User: The target is the Serine aminopeptidase S33 domain-containing protein from Bacteria.
Target: MSSHTDKAPVIAGAEAWSHNGTKRVGALCIHGFTGNPSSMRGVAEAFAGAGYDVELPRLPGHGTAVSDMIPSRWSDWSFEVAAAYARLAARVDKVVVAGLSMGGSLTLWTALQQPSVSGIVCINPASQPQAEEMIEMVKGMLAEGTEVFPGIGSDIADPNEKESSYPETPLAPLVSMVEDGIKPMLSQYGSCKIPMLLITSKNDHVVDPATSDELAAQWGGPVERILLDRSFHVATQDYDKDFINESALAFAAKVTA
Starting nanobody, numbered sequentially along the chain: QVQLVETGGGLVQAGGSLRLSCATSGFSIRSAAGGWYRQAPGKERELVASILSSSLIKYADSVKGRFTISRDNAKNTISLEMNSLKPDDTAVYYCNIQGVGSGGLQNWGQGTQVTVSS

Here is the predicted structure of the unmutated complex.
């Protein structure tokens, strides 16, 4: 396992966040690829306000500068998530995990590693590998010495909201997310019995909403589905953000009862 | 909403040329891989050409040397110059874009018919 160290200062609002609660139940909240804790802060604060212990880690290479993210890999991100899980598990009786996009991938991964997780909330998760042709073209760019590509931008319907994410996509981390993270999980989804709340934006322009149908069919435990009509990919900062928070809390109360 | 609109199809005699254009809106192609696919009746959709940059272009073997894919990021368009057309090139041609990022969503146009007569 390689050790990763960020060199640039943390962007204002992108700090990791934690909260000591009263309920003996913890919520682990995980942000997505090129993003930072700000995209999951509202979800984390909703859990905290309901009395949960909360961990919202800042993933290595995220929330500082894309130059810090370029050398980071799935193993760095999953190590940080496992550490945050261990901190919660040490101080509470039950843990739920919630994640957006690649944070959804890391949420699925955590459920596969930690069978004692009470439930997971996946919000527009990256659950299926991208097309092999795309990954091979990205590897072609890397072979030519290109490290970043113009970012796809924020996918938020509400014009008053802005995602704090890198304007560039780091290419080697993208390959790692697919090959080290998502692909190895495919054969394991069916073995996990942990209840899932699967929240899918009908108009997600980043992750194909149809992949949520694939995930629901593959998953071995109960799946509750919510389809969002108004929000785009970064749904936690979009028109349905309050509904997402309410739904995540209701689900968590049910699976930790 | 992402929309892709293909133009430039039609009927052409073998040996002729056509230029297809794909106008995109709702998504910046500067962040995407672009491509052209085709589907003849009763056959699977197949890749014709894809472009990530001016130096990273892939062509199907059947079209190499005859077709040229290009992109204009300022106009948000992807184009396919088709020369030395053959009857076997007859198909519906579809424009495709896929963002280079954390998701794998592909966006497709409705297609434009190319018919090559001998």
């Amino acid at each position: 396992m390689s050790s990763h160290t960020d060199k640039a200062p943390v962007i204002a609002g992108a700090e990791a966040w934690s909260h000591n609660g009263t309920k003996r139940v913890g919520a682990l909240c995980i942000h997505g690829f090129t993003g930072n804790p700000s995209s999951m802060r509202g979800v984390a604060e909703a859990f905290a306000g309901a009395g949960y212990d909360v961990e919202l880690p800042r993933l290595p290479g995220h929330g500082t500068a894309v130059s810090d993210m370029i050398p980071s890999r799935w193993s760095d991100w999953s190590f940080e998530v496992a550490a945050a899980y261990a901190r919660l598990a040490a101080r509470v009786d039950k843990v739920v995990v919630a994640g957006l996009s690649m944070g959804g991938s890391l949420t699925l991964w955590t459920a596969l590693q930690q069978p004692s997780v009470s439930g997971i909330v996946c919000i527009n998760p990256a659950s299926q590998p991208q097309a092999e042709e795309m990954i091979e073209m990205v590897k072609g760019m890397l072979a030519e010495g290109t490290e970043v590509f113009p970012g796809i931008g924020s996918d938020i319907a509400d014009p008053n909201e802005k995602e704090s994410s890198y304007p560039e996509t780091p290419l080697a981390p993208l390959v790692s997310m697919v090959e080290d993270g998502i692909k190895p999980m495919l054969s394991q989804y069916g073995s996990c019995k942990i209840p899932m709340l699967l929240i899918t934006s009908k108009n997600d322009h980043v992750v194909d909403p149809a992949t949520s149908d694939e995930l629901a069919a593959q998953w071995g435990g109960p799946v509750e589905r919510i389809l969002l009509d108004r929000s785009f990919h970064v749904a936690t900062q979009d028109y349905d953000k309050d509904f997402i928070n309410e739904s995540a809390l209701a689900f968590a109360a049910k699976v930790t009862a | 909403q992402v929309q892709l609109v293909e133009t430039g199809g039609g009927l052409v005699q073998a040996g002729g040329s056509l230029r297809l254009s794909c106008a995109t809106s709702g998504f910046s192609i500067r962040s995407a891989a672009g491509g052209w696919y085709r589907q003849a009746p009763g056959k699977e959709r197949e890749l014709v050409a894809s472009i990530l940059s001016s130096s990273l272009i892939k062509y199907a073997d059947s079209v190499k040397g005859r077709f040229t894919i290009s992109r204009d990021n300022a106009k948000n368009t992807i184009s396919l110059e088709m020369n030395s057309l053959k009857p076997d090139d007859t198909a519906v041609y579809y424009c495709n874009i896929q963002g280079v990022g954390s998701g794998g969503l592909q966006n497709w146009g409705q297609g434009t018919q190319v018919t090559v007569s001998s």
Every structure and every verdict on binding here is computed from a modelled interface, not measured. Take G101Q first. G101 sits in CDR3, where its backbone hydrogen-bonds to the target's Q130. What does glutamine do there?

Advisor: The substitution is predicted to be strongly harmful, so the starting design remains the best design so far. The model finds no dependable placement for this mutant, which leaves no new contacts to read. A likely reason is size: glutamine puts a long polar side chain where glycine has none.

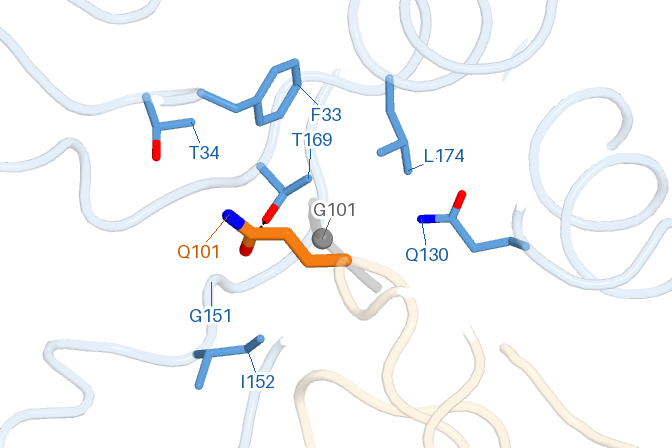
G101Q beside the target's Q130, I152 and L174, with the old residue in gray, the new side chain in orange and the target's residues in blue. The close-ups each come from a single predicted structure, whose polar contacts are dashed; a bond that most other predictions lack is treated as absent in the text.

User: Now Q98R+G101A, on the same design. Q98, also in CDR3, lies against the target's M134, and G101 still has its backbone bond to Q130.

Advisor: Together they are predicted to be strongly harmful, and the mutant is not carried forward. R98 keeps M134 and gains a salt bridge with the target's E133, but A101 loses the bond to Q130. Nearby, V100 swaps its backbone bond from the target's T169 to Q130 and loses M134, while S102 loses the target's F33. The new charge pairing evidently doesn't make up for the rest, though the pair can't show which substitution does the damage.

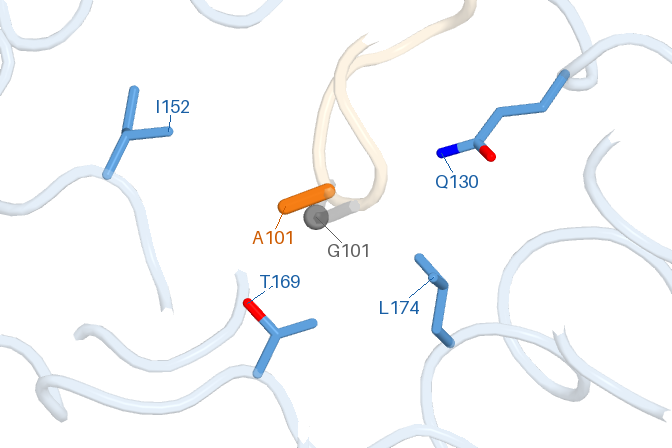
The G101A half of the double mutant, near the target's Q130, I152, T169 and L174.

User: What about S50N? S50 is in CDR2, close to the target's M137 but with little real contact.

Advisor: It is predicted to be harmless, neither better nor worse in any clear way, so the best design so far stands. N50 does make contact with M137, while the binder's L56 loses its contact with the target's E144. The gain and the loss may roughly cancel.

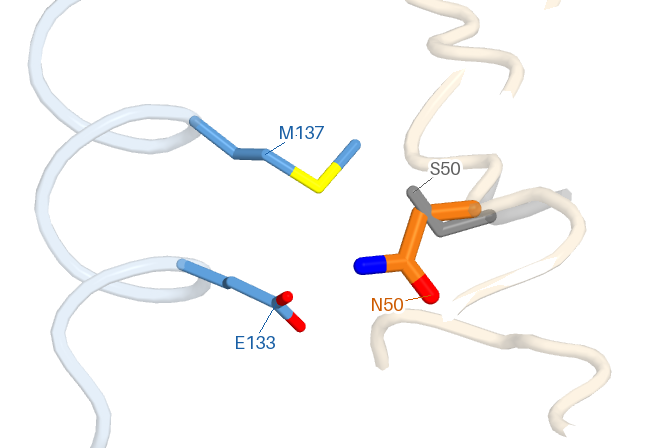
S50N near the target's E133 and M137.

User: And S50Y, which puts a large aromatic ring at that same spot by M137?

Advisor: This one, too, is predicted to make no real difference, and it isn't kept. Y50 rests against M137, and the backbone of the binder's G103 gains a hydrogen bond to Q130. On contacts alone one might expect an improvement; they don't explain why none appears.

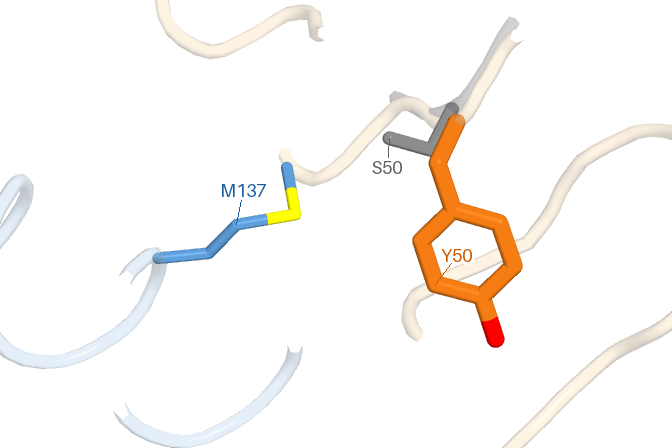
S50Y near the target's M137.

User: Back to position 98, with a single substitution: Q98S. The glutamine there touches M134.

Advisor: Q98S is predicted to be strongly harmful, and the best design so far is unchanged. The mutant has no reliable modelled pose, so its contacts can't be listed. Serine is much shorter than glutamine and probably gives up most of the contact with M134.

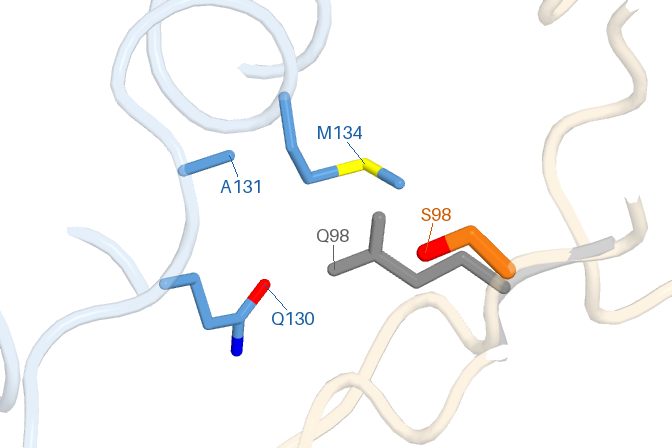
Q98S near the target's Q130, A131 and M134.

User: Next is S31L in CDR1. The side chain of S31 hydrogen-bonds to the backbone of the target's P150 and G151, and it also touches P150 and I152.

Advisor: Leucine is predicted to be strongly harmful here, so S31 stays. Again the model can't place the mutant with confidence. Leucine is greasy enough for P150 and I152, but it cannot form hydrogen bonds through its side chain, and that loss is the likely problem.

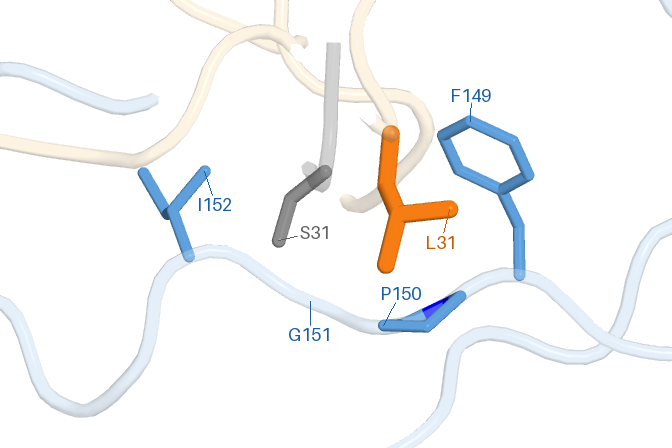
S31L near the target's F149, P150, G151 and I152.

User: Try G103I. G103 is a CDR3 glycine close to the target's Q130, V206 and V207, without much contact with any of them.

Advisor: The prediction is no clear change, and the substitution isn't carried forward. I103 reaches the target's A126, Q130 and V207, its backbone bonds with that of V206 and D208, and S102 now touches V206. In exchange, F27 loses I152, S31 loses its bond to G151, and V100 loses its bond to T169. The new nonpolar contact may be paid for by those losses.

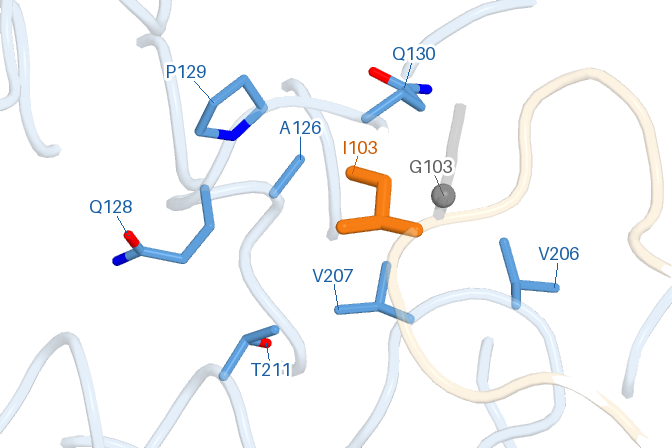
G103I among the target's A126, Q130, V206 and V207.

User: L52F, then. L52 is a CDR2 leucine set against the target's M137, M141 and F149.

Advisor: That is predicted to be strongly harmful, and leucine is retained. No trustworthy pose comes out of the model. Phenylalanine is just as nonpolar, so the trouble is more likely its bulk than its polarity.

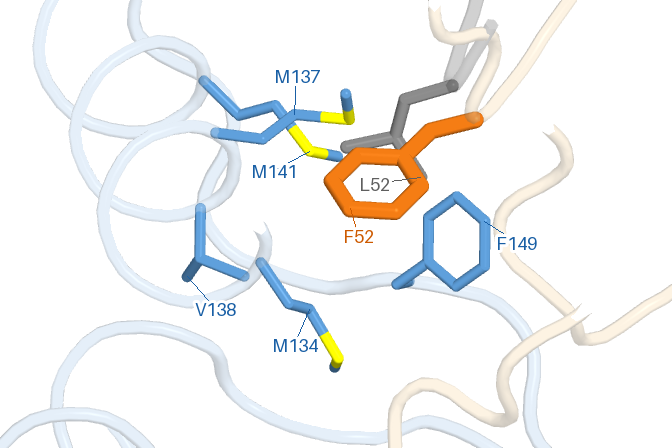
L52F among the target's M134, M137, V138, M141 and F149.

User: L56I is a subtler swap, also in CDR2. L56 touches the target's G140, M141 and E144.

Advisor: L56I is predicted to be helpful, and it becomes the best design so far. I56 keeps all three contacts and adds M137, while the neighbouring L52 gains V138. The two side chains are equal in size and both nonpolar, so the benefit probably comes from the different branching, which seems to suit this methionine-rich surface.

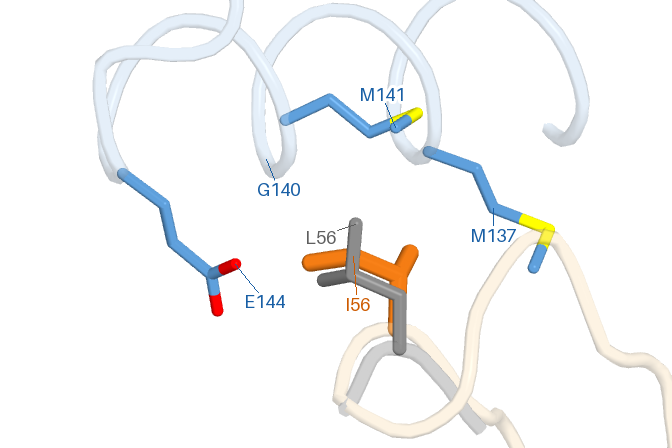
L56I against the target's M137, G140, M141 and E144.

User: With I56 in place, G103F returns to the glycine near Q130, V206 and V207.

Advisor: Here the substitution is predicted to be helpful, and it is kept alongside I56. F103 touches the target's A126, Q130, L174, M177, V178, I182 and V207, and its backbone bonds with that of V206 and D208. R30 gains P150 and S102 gains V206. The losses are the backbone bonds from V100 to T169 and from G101 to Q130, and S102's contact with F33. A large aromatic side chain probably pays off by covering so much nonpolar surface.

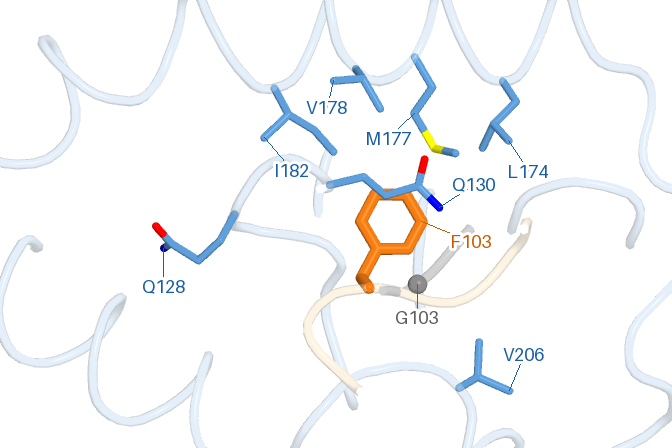
G103F among the target's L174, M177, V178, I182 and V206.

User: Now V100I in CDR3. In the best design so far, V100 touches the target's M134 and F149, and its backbone bonds to Q130.

Advisor: V100I is predicted to be harmful, so valine stays. The listed contacts are the same before and after, and they don't explain the drop. Isoleucine is slightly larger, so mild crowding is possible, but that is only a guess.

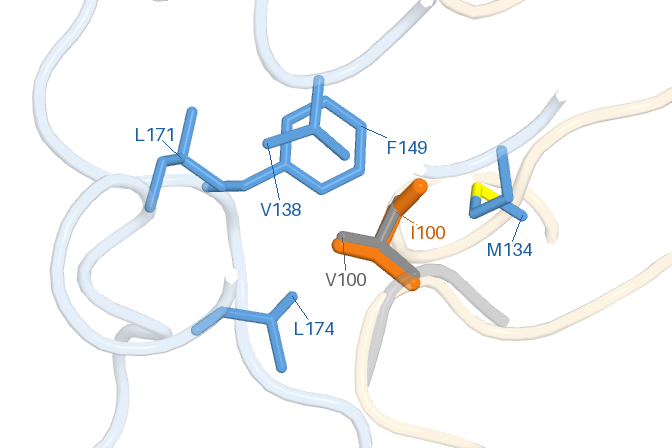
V100I among the target's M134, V138, F149, L171 and L174.

User: Does G99T+V100I fare differently? G99 is near the target's Q130, M134 and I152 but makes little contact.

Advisor: The pair is also predicted to be harmful, and neither substitution is adopted. T99 gains I152, and I100 adds V138 to its earlier contacts. S31, however, loses both hydrogen bonds to the backbone of P150 and G151, along with I152, and keeps only a contact with P150. Those lost bonds may matter, and V100I is already unfavorable by itself, so the share owed to G99T stays unknown.

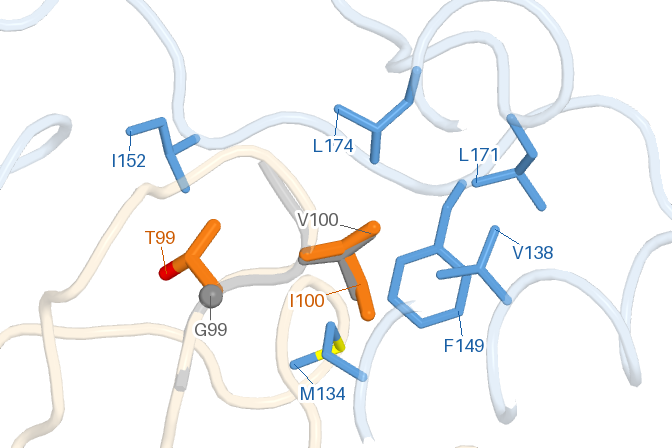
G99T+V100I near the target's M134, V138, F149 and I152.

User: L52W+S102L next. L52 now touches M137, V138, M141 and F149; S102, in CDR3, touches V206 and has a backbone bond to Q130.

Advisor: The double mutant is predicted to be strongly harmful, and the best design so far is untouched. It has no dependable pose. Tryptophan is larger still than the phenylalanine already disfavored at position 52, so bulk there is a reasonable suspect, but S102L isn't tested separately and may contribute.

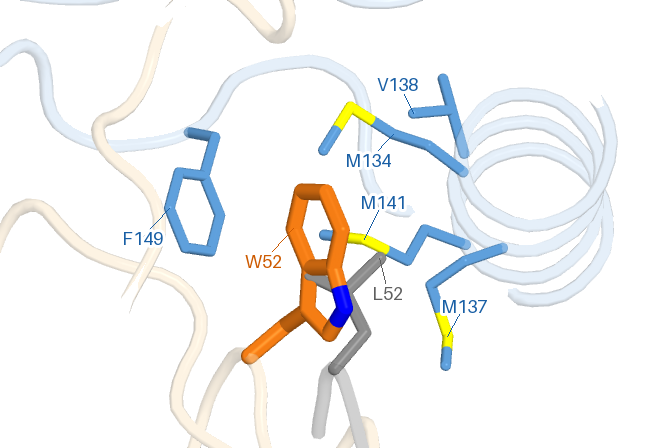
The L52W half of the double mutant, near the target's M134, M137, V138, M141 and F149.

User: A33S is a small change in CDR1, where A33 touches M134.

Advisor: It is predicted to be harmless, with no gain to justify keeping it. S33 is still near M134 but has lost most of the contact. Alanine and serine are both small, so little was probably at stake.

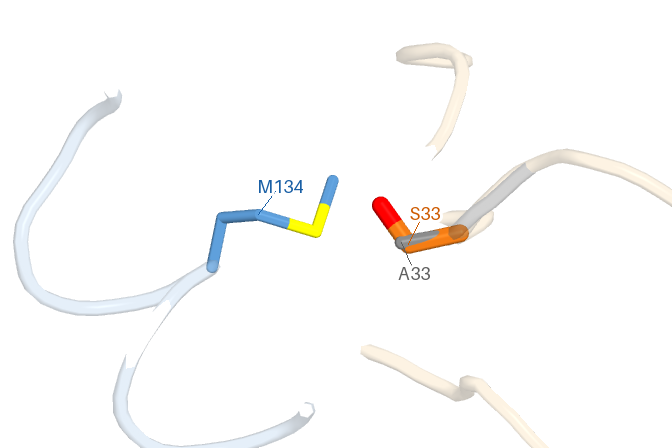
A33S beside the target's M134.

User: F103S replaces the phenylalanine that touches A126, Q130, L174, M177, V178, I182 and V207.

Advisor: The substitution is predicted to be strongly harmful, and F103 remains. S103 is only loosely near the target's Q128 and Q130, the backbone bonds with V206 and D208 are gone, and L105 loses V207. A small polar side chain can't cover the nonpolar surface that the ring did.

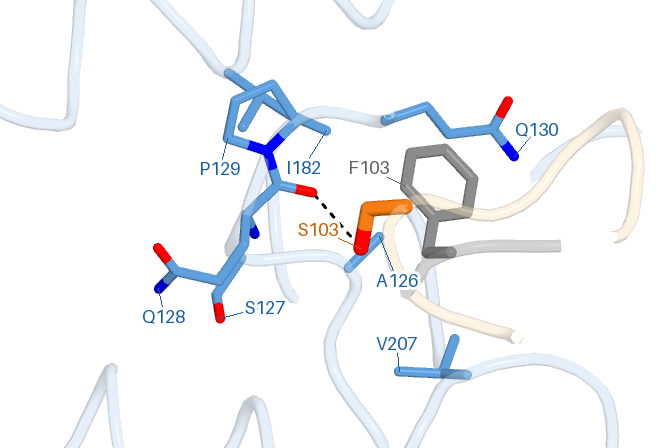
F103S near the target's A126, Q128, Q130, I182 and V207.

User: G99P puts a rigid residue at the glycine near Q130, M134 and I152.

Advisor: Proline is predicted to be harmless there, about level with the best design so far, which stays as it is. P99 gains contact with I152 while S31 loses its own, so one contact seems to replace the other.

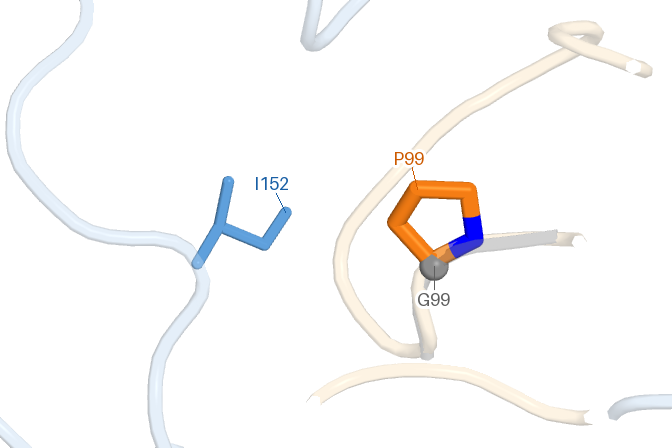
G99P beside the target's I152.

User: And S102T+L105V, both in CDR3? S102 touches V206 and has its backbone bond to Q130; L105 touches the target's H205, V206, V207 and D208.

Advisor: Together they are predicted to be helpful, and both join the best design so far. T102 keeps what serine had and adds I152; V105 keeps the same four neighbors as leucine. Threonine's extra methyl group may account for the added contact, but the two aren't separated, so neither can be credited alone.

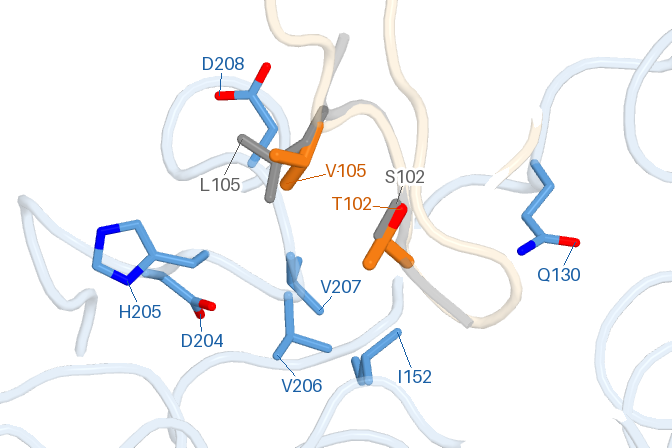
S102T+L105V near the target's Q130, I152, H205, V206 and D208.

User: Which design comes out best overall?

Advisor: It is the mutant carrying L56I, G103F, S102T and L105V, predicted to be a much stronger binder than the starting design. Whether it really binds is unknown.
Best design: QVQLVETGGGLVQAGGSLRLSCATSGFSIRSAAGGWYRQAPGKERELVASILSSSIIKYADSVKGRFTISRDNAKNTISLEMNSLKPDDTAVYYCNIQGVGTFGVQNWGQGTQVTVSS

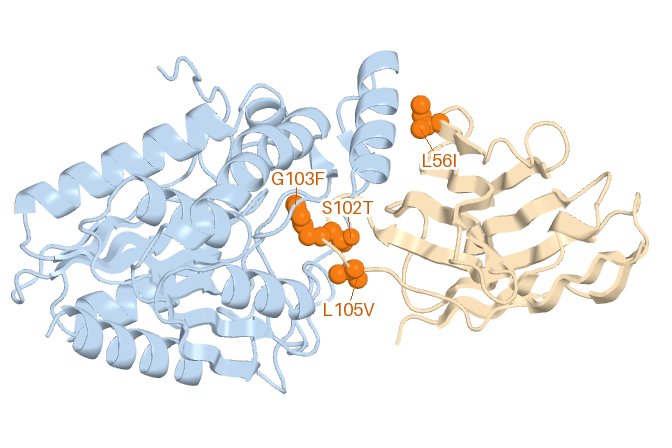
The whole final complex, with the target in pale blue, the nanobody in pale orange and the changed side chains as orange spheres.

User: So what does this target want from a binder?

Advisor: The predictions favor a largely nonpolar contact surface with a few well-placed polar groups. Position 103 carries much of it: a large aromatic side chain suits the target's M177, V178, I182 and V207, isoleucine is neutral in the starting design, and serine is strongly disfavored once phenylalanine is there. In CDR2, keep leucine at 52 and avoid larger aromatics, and prefer isoleucine to leucine at 56, beside M137 and M141.

Position 31 needs a small side chain that can hydrogen-bond to the backbone of P150 and G151; leucine is disfavored. At 98, glutamine is favored over serine, while arginine is tested only together with G101A. Keep valine at 100, even though the contacts don't say why isoleucine is worse. Glycine looks best at 101: glutamine is strongly disfavored, and alanine appears only in a failing pair.

Threonine at 102 and valine at 105 are favored as a pair, with their separate shares unknown. Positions 33 and 50 tolerate the changes tried, as does 99 with proline, so they offer freedom more than predicted gain. Above all, a new contact, even a salt bridge, is no guarantee of a better prediction if it disturbs its neighbors.